A valine closes the chain of the target, a deuterostome D-aminoacyl-tRNA deacylase (possibly a single domain of it), and lies in a site built from helices, strands and loops. The binder is a nanobody. Every structure and binding outcome here comes from computation, and nothing has been measured.

Target sequence: MTEKGSGPVARTVLQQCLQARLQVKPAEENSEAQFVQIDRGMVIYICFFKGATDDILPKMVSTLLNLRLCESDSGKMVSVLELPGSLLIVPQATLGGKAKGRAMQYHNNISKEDGLRLYRRLCFSV

Starting nanobody: QVQLQESGGGLVQAGGSLRLSCAGSGRSFSTYLMAWFRQAPGKEREFVSSIGRNGLVTVYRDSVKGRFTIARDNAANAVYLQMNSLKPEDTAVYYCAALGVGTTRRYWGQGTQVTVSS

A model of the two together, with the target as the first chain:
């Protein structure tokens, strides 16, 4: 058994949807909130951990696009590429939380700056 | 909006090779994930391969992995499918597709016939 491999460097939650809407900017005094919306597809929530680098992204994208987690109109499980479907990828730091007593801790999360950079690179690799 | 035109199909012996090309016109070719699908008579259209917008990530259906290679050239508004070790079951009309990110909208070419004889 290989000892001590690095632990996971990211966590994802995948959710098939018929429609999803995400607020990407809150309302301000002089502007309305901004949203993105997809119809049928998948929502992918992601949190990167310390140790994540760009090198994990090709495999991550390939896996996400290849998984047969979507139900087609015929009831067959297919990938999002086989289903006419969209992806909505959402950074979600709370996926990195661990409960300790009555508090949540996020010590393993990558820095906000590095997480945003990886998130953007992931999106462009799709 | 993008318009796609496939070429390079034809008749080939089993074990042979073909290279399909897909020429895009219209703005923002580089903003689409590009894919090849195929459809044999009487069957549903099926995914063959895709390549991401920046060209770094490729996906293949299992039955073509190791035999087919997808590539793109954004400066030329083109995507290619190199098909090696062709088998009779690869016989189909091959379609190039541009898939918008964040939408279900897909743009299709008119298809090119690939026929593999035994």
């Amino acid at each position: 058994m290989t000892e001590k491999g690095s632990g996971p460097v990211a966590r994802t939650v995948l959710q098939q949807c018929l429609q999803a809407r995400l607020q990407v900017k809150p309302a301000e005094e002089n502007s309305e909130a901004q949203f993105v919306q997809i119809d049928r597809g998948m929502v992918i929530y992601i949190c990167f951990f310390k140790g994540a680098t760009d090198d994990i992204l090709p495999k991550m994208v390939s896996t996400l696009l290849n998984l047969r987690l979507c139900e087609s109109d015929s009831g067959k499980m297919v990938s999002v590429l086989e289903l006419p479907g969209s992806l909505l990828i959402v950074p979600q730091a709370t996926l990195g939380g661990k409960a300790k007593g009555r508090a949540m801790q996020y010590h393993n999360n990558i820095s906000k700056e590095d997480g945003l950079r990886l998130y953007r690179r992931l999106c462009f690799s799709v | 909006q993008v318009q796609l035109q496939e070429s390079g199909g034809g008749l080939v012996q089993a074990g042979g090779s073909l290279r399909l090309s897909c020429a895009g016109s219209g703005r923002s070719f580089s903003t689409y994930l590009m894919a090849w699908f195929r459809q044999a008579p009487g069957k549903e259209r099926e995914f063959v391969s895709s390549i991401g917008r920046n060209g770094l990530v490729t996906v293949y259906r299992d039955s073509v992995k190791g035999r087919f290679t997808i590539a793109r050239d954004n400066a030329a508004n083109a995507v290619y499918l190199q098909m090696n070790s062709l088998k009779p079951e690869d016989t189909a009309v091959y379609y190039c597709a541009a898939l918008g990110v964040g939408t279900t909208r897909r743009y299709w070419g008119q298809g090119t016939q690939v026929t593999v004889s035994s």

Numbering runs sequentially along each chain and follows no antibody scheme. Initially, binder CDR2 meets the target's terminal stretch, C123 to V126, and its P58 to L65 helix, while CDR3 lies by target D39 and S86. All swaps are in the binder, and each mutant is compared with the parent, the best design so far.

The first mutant combines G52S, V101R and G102A, at residues that only graze the target: G52 at S125 and V126, V101 at V126, and G102 at Q37, I38 and L87. The result is a predicted loss. No reliable pose emerges, so contacts cannot explain it.

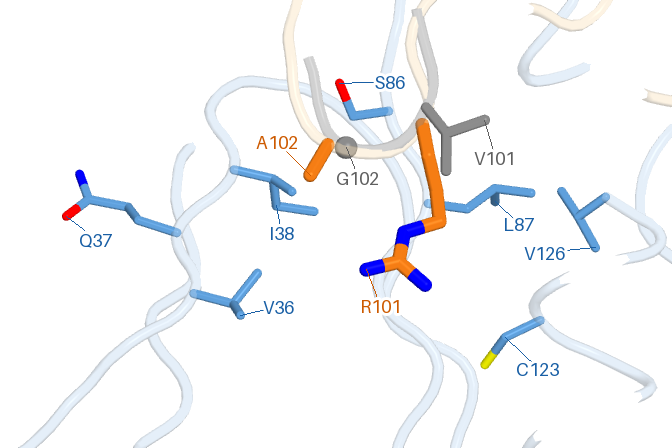
G102A and V101R near target I38, L87 and V126, with old side chains gray, new ones orange and target residues blue. Each close-up shows one of several predicted models, with close polar atoms joined by dashes; the text follows the consensus of the predictions, so the two can differ.

R53V, G102K and T104V come next. Binder R53 hydrogen-bonds to the backbone of target C123 and V126 and rests on F124, while binder T104 touches target D39 and makes a backbone hydrogen bond with S86. The set is computed to be unfavorable. Its placement is uncertain, but valine cannot reproduce arginine's side-chain bonds.

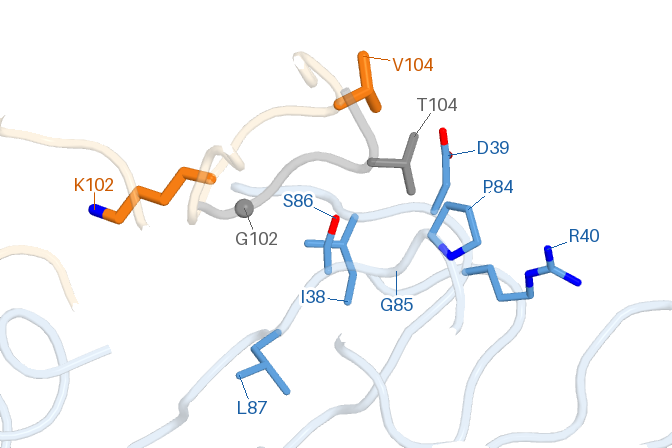
T104V and G102K laid onto the parent's pose, near target D39, S86 and L87.

Another mutant joins R53V to N54S and G102E; binder N54 only brushes target F124 and S125. A large predicted loss follows, with no dependable pose. Losing arginine's bonds and placing a charge near nonpolar target I38 and L87 may both contribute.

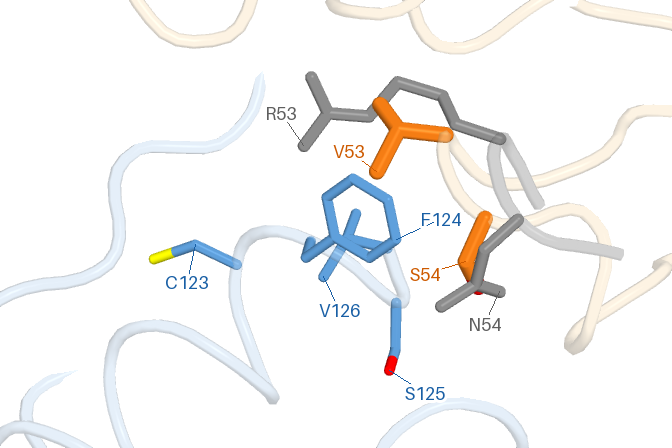
R53V and N54S beside target C123 to V126.

G52E is paired with R106A, which removes an arginine that bonds to the target L83 backbone and leans on P84. This is computed to be strongly unfavorable. The complex is unresolved, though glutamate might crowd the target's terminus where glycine fits.

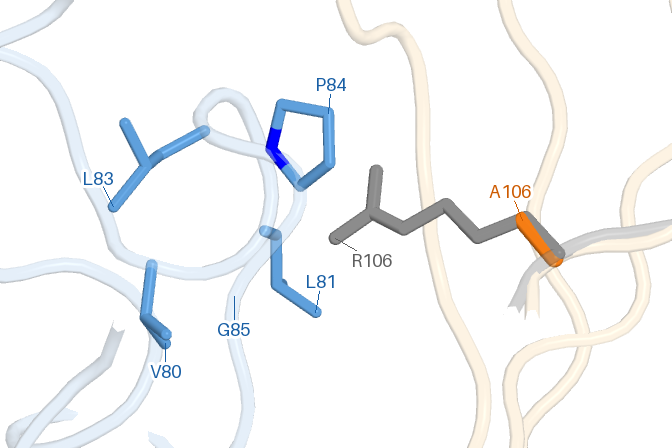
R106A laid onto the parent's pose, near target L83 and P84.

G52F and R106G alter the same two positions. The predicted loss is again large, and the pose unreliable. An uncharged ring fares like glutamate, so bulk at 52 or the missing arginine could be responsible.

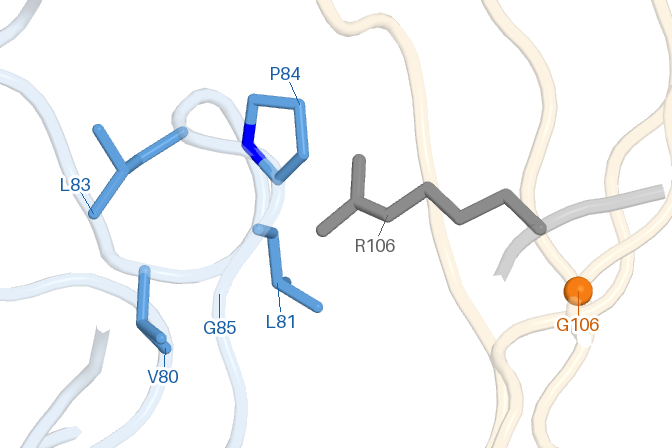
R106G laid onto the parent's pose, beside target L83 to G85.

G52D and R106V arrive with T58Y, at a threonine that skims target S62. The combination is computed to be highly unfavorable and yields no trustworthy contacts. Because 52 and 106 again change together, their effects remain entangled.

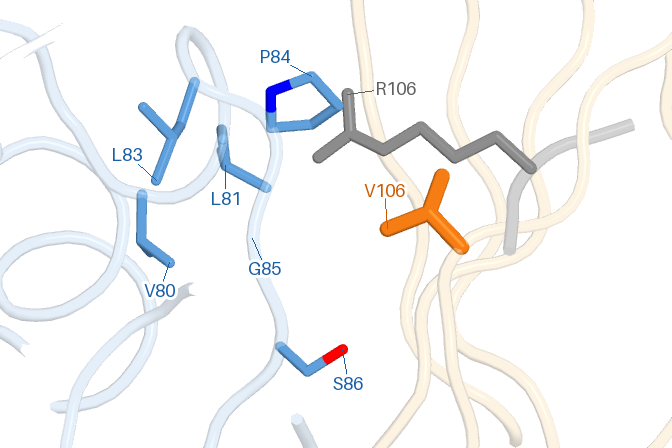
R106V near target L83, P84 and S86.

N54L, T103S and T104K replace the asparagine near target F124 and both threonines that make backbone bonds with target S86. They produce a predicted loss. Without a settled pose the cause is unclear, although the branched threonines may help shape CDR3.

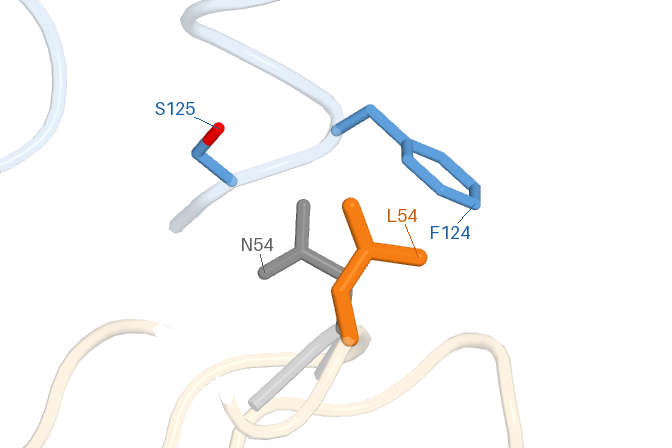
N54L beside target F124 and S125.

N54K and T104G change that asparagine and the threonine against target D39. Here the predicted loss is large. The binder has no convincing placement, perhaps partly because glycine loosens the loop.

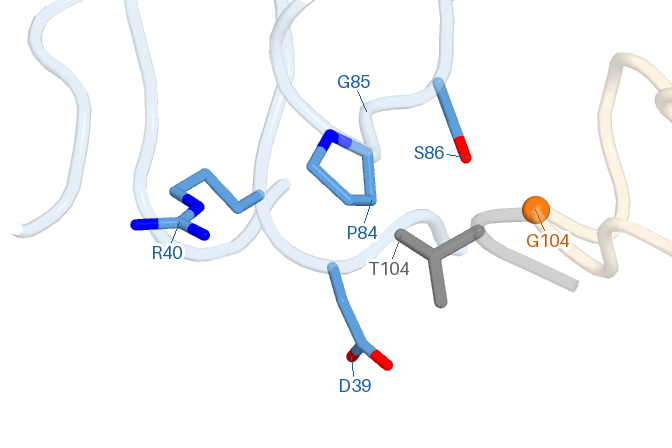
T104G laid onto the parent's pose, near target D39 and S86.

N54D, V101I and G102F replace residues in only glancing contact around target F124, V126 and L87, respectively. The mutant brings a large predicted gain and becomes the parent. Binder D54 lies against target F124 and hydrogen-bonds to S125. Binder I101 pairs its backbone with target L87 and contacts L87 and V126, while binder F102 covers target L87, I89, C123 and V126. Elsewhere, binder F37 and L99 settle onto target P84, although the bonds from binder T104 to target S86 and binder R106 to target L83 disappear. Filling a hydrophobic patch probably helps, but no swap is isolated.

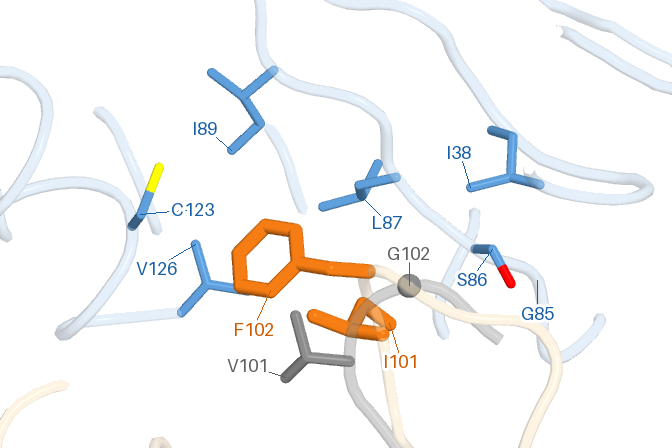
G102F and V101I among target L87, I89, C123 and V126.

On this parent, L33K and R53N replace a leucine touching target L81 and V126 and the arginine bonded to target C123 and V126. The pair is computed to be strongly unfavorable. No pose is credible; asparagine may be too short to reach the target backbone, or lysine may fit poorly.

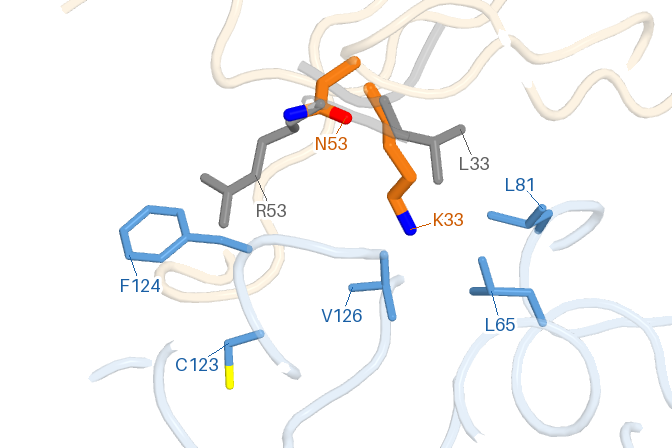
L33K and R53N near target L81, C123 and V126.

D54E lengthens the acid at target F124 and S125, and L99D replaces a leucine on target P84. Predicted binding is essentially unchanged, and the parent stays. Binder E54 forms a salt bridge with target R121, but binder D99 and W108 lose touch with target P84, and binder R106 loses a salt bridge to target D39. These changes may cancel.

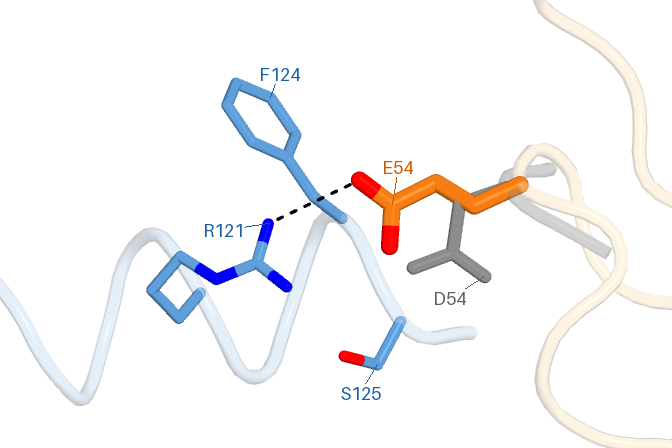
D54E with target R121, F124 and S125.

L33R and T104S exchange the leucine on target L81 and V126 and the threonine now on target I38 and D39. The mutant is computed to be favorable, and both swaps carry forward. Binder S104 hydrogen-bonds to the backbone and side chain of target D39, whereas binder R33 makes only faint contact. Binder R53 also gains a bond to the target F124 backbone while losing one to V126. The rearranged polar contacts may help, though neither swap can be credited alone.

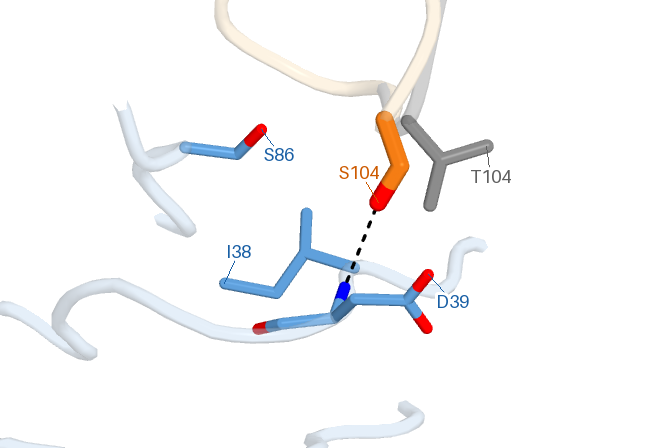
T104S beside target I38, D39 and S86.

I101L and R106V alter the isoleucine paired with target L87 and the arginine now engaging target P84, G85 and S86. A predicted loss results. Binder L101 gives up the backbone pairing and most packing, and V106 holds no lasting contact. Branching close to the backbone may favor a strand-like shape at 101, while valine at 106 lacks arginine's reach and donors.

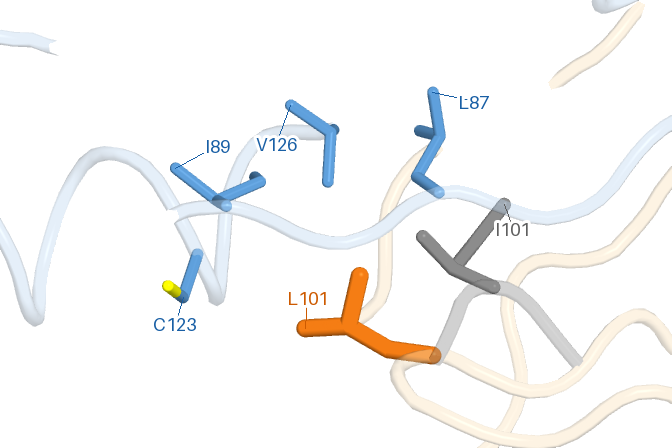
I101L near target L87, C123 and V126.

G100S, at a glycine scarcely meeting target S86, accompanies I101V at the residue paired with target L87. The computed effect is neutral, so neither is kept. Binder S100 finds no stable partner, but V101 preserves the pairing and packing, consistent with a preference for beta-branching.

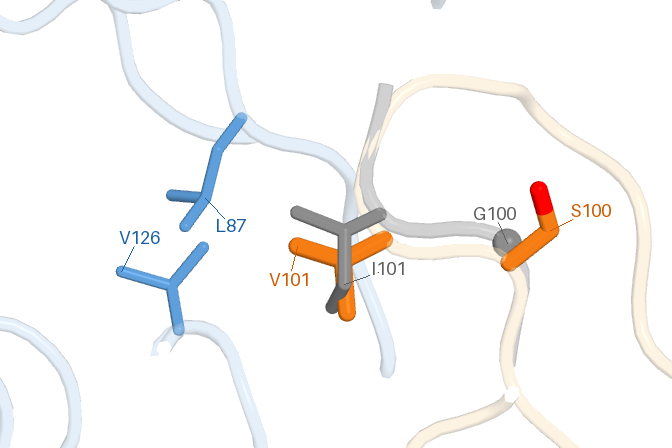
I101V and G100S beside target L87 and V126.

R53K replaces the arginine bonded to the target C123 and F124 backbone, and F102I replaces the ring on target L87, I89 and C123. This gives a predicted gain and a new parent. Binder K53 retains the target F124 contacts, while binder I102 only lightly meets the hydrophobic patch. Binder R33 now rests on target L65 and bonds to the S125 backbone. The thinner local contacts do not explain the gain, though smaller side chains may let R33 settle.

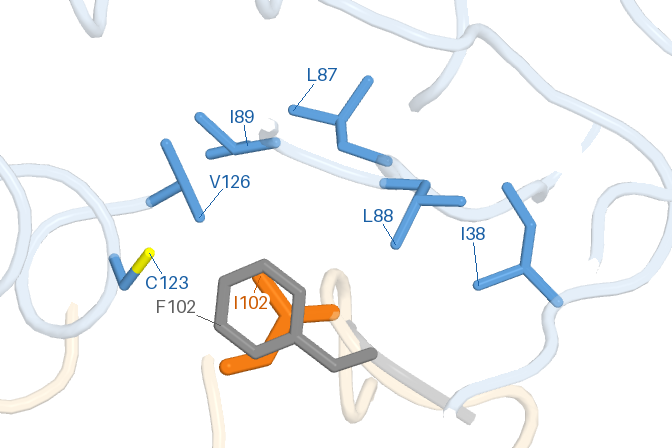
F102I among target I38, L87, I89 and C123.

K53R and S104V change the lysine bonded to target F124 and the serine bonded to the target D39 backbone. The prediction is about level, leaving the parent in place. Binder R53 matches lysine's contacts, and V104 nestles against target I38 and D39, suggesting that packing can substitute for the hydrogen bond.

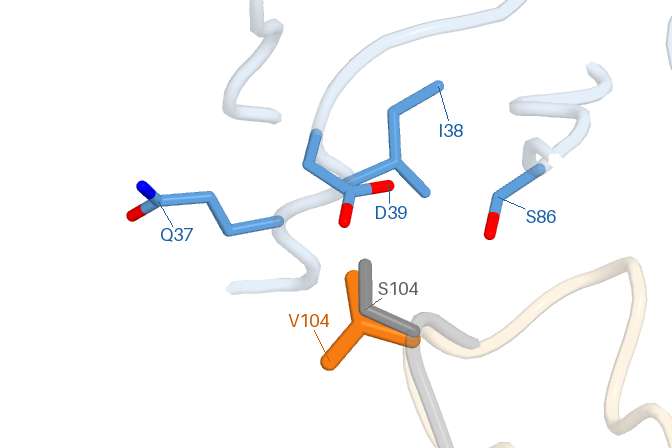
S104V near target I38 and D39.

The best design carries L33R, R53K, N54D, V101I, G102I and T104S, with a confidently modelled interface and a large predicted gain over the start.

Final nanobody: QVQLQESGGGLVQAGGSLRLSCAGSGRSFSTYRMAWFRQAPGKEREFVSSIGKDGLVTVYRDSVKGRFTIARDNAANAVYLQMNSLKPEDTAVYYCAALGIITSRRYWGQGTQVTVSS

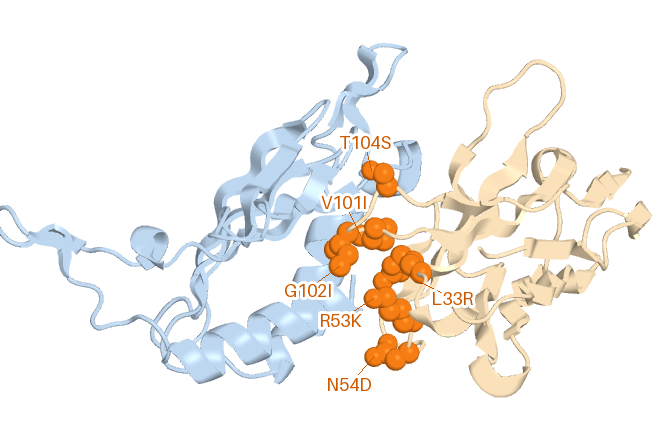
The whole final complex, target pale blue and binder pale orange, with side chains that differ from the start as orange spheres.

Against this target, the predictions favor a beta-branched hydrophobic residue at binder 101, paired with target L87, and a sizeable nonpolar neighbor at 102. They favor hydrogen bonds to the target's terminal backbone from arginine at 33 and lysine or arginine at 53, with an acid at 54. Binder F47, V57 and V59 supply nonpolar cover for target L81 and the P58 to L65 helix, while binder F37, L99, R106 and W108 surround target P84. Position 104 accepts serine, threonine or valine beside target D39. The changes to avoid, each seen only in combination, are enlarging binder G52, shortening 53 to valine or asparagine, placing leucine at 101 or charge at 101 or 102, and removing R106.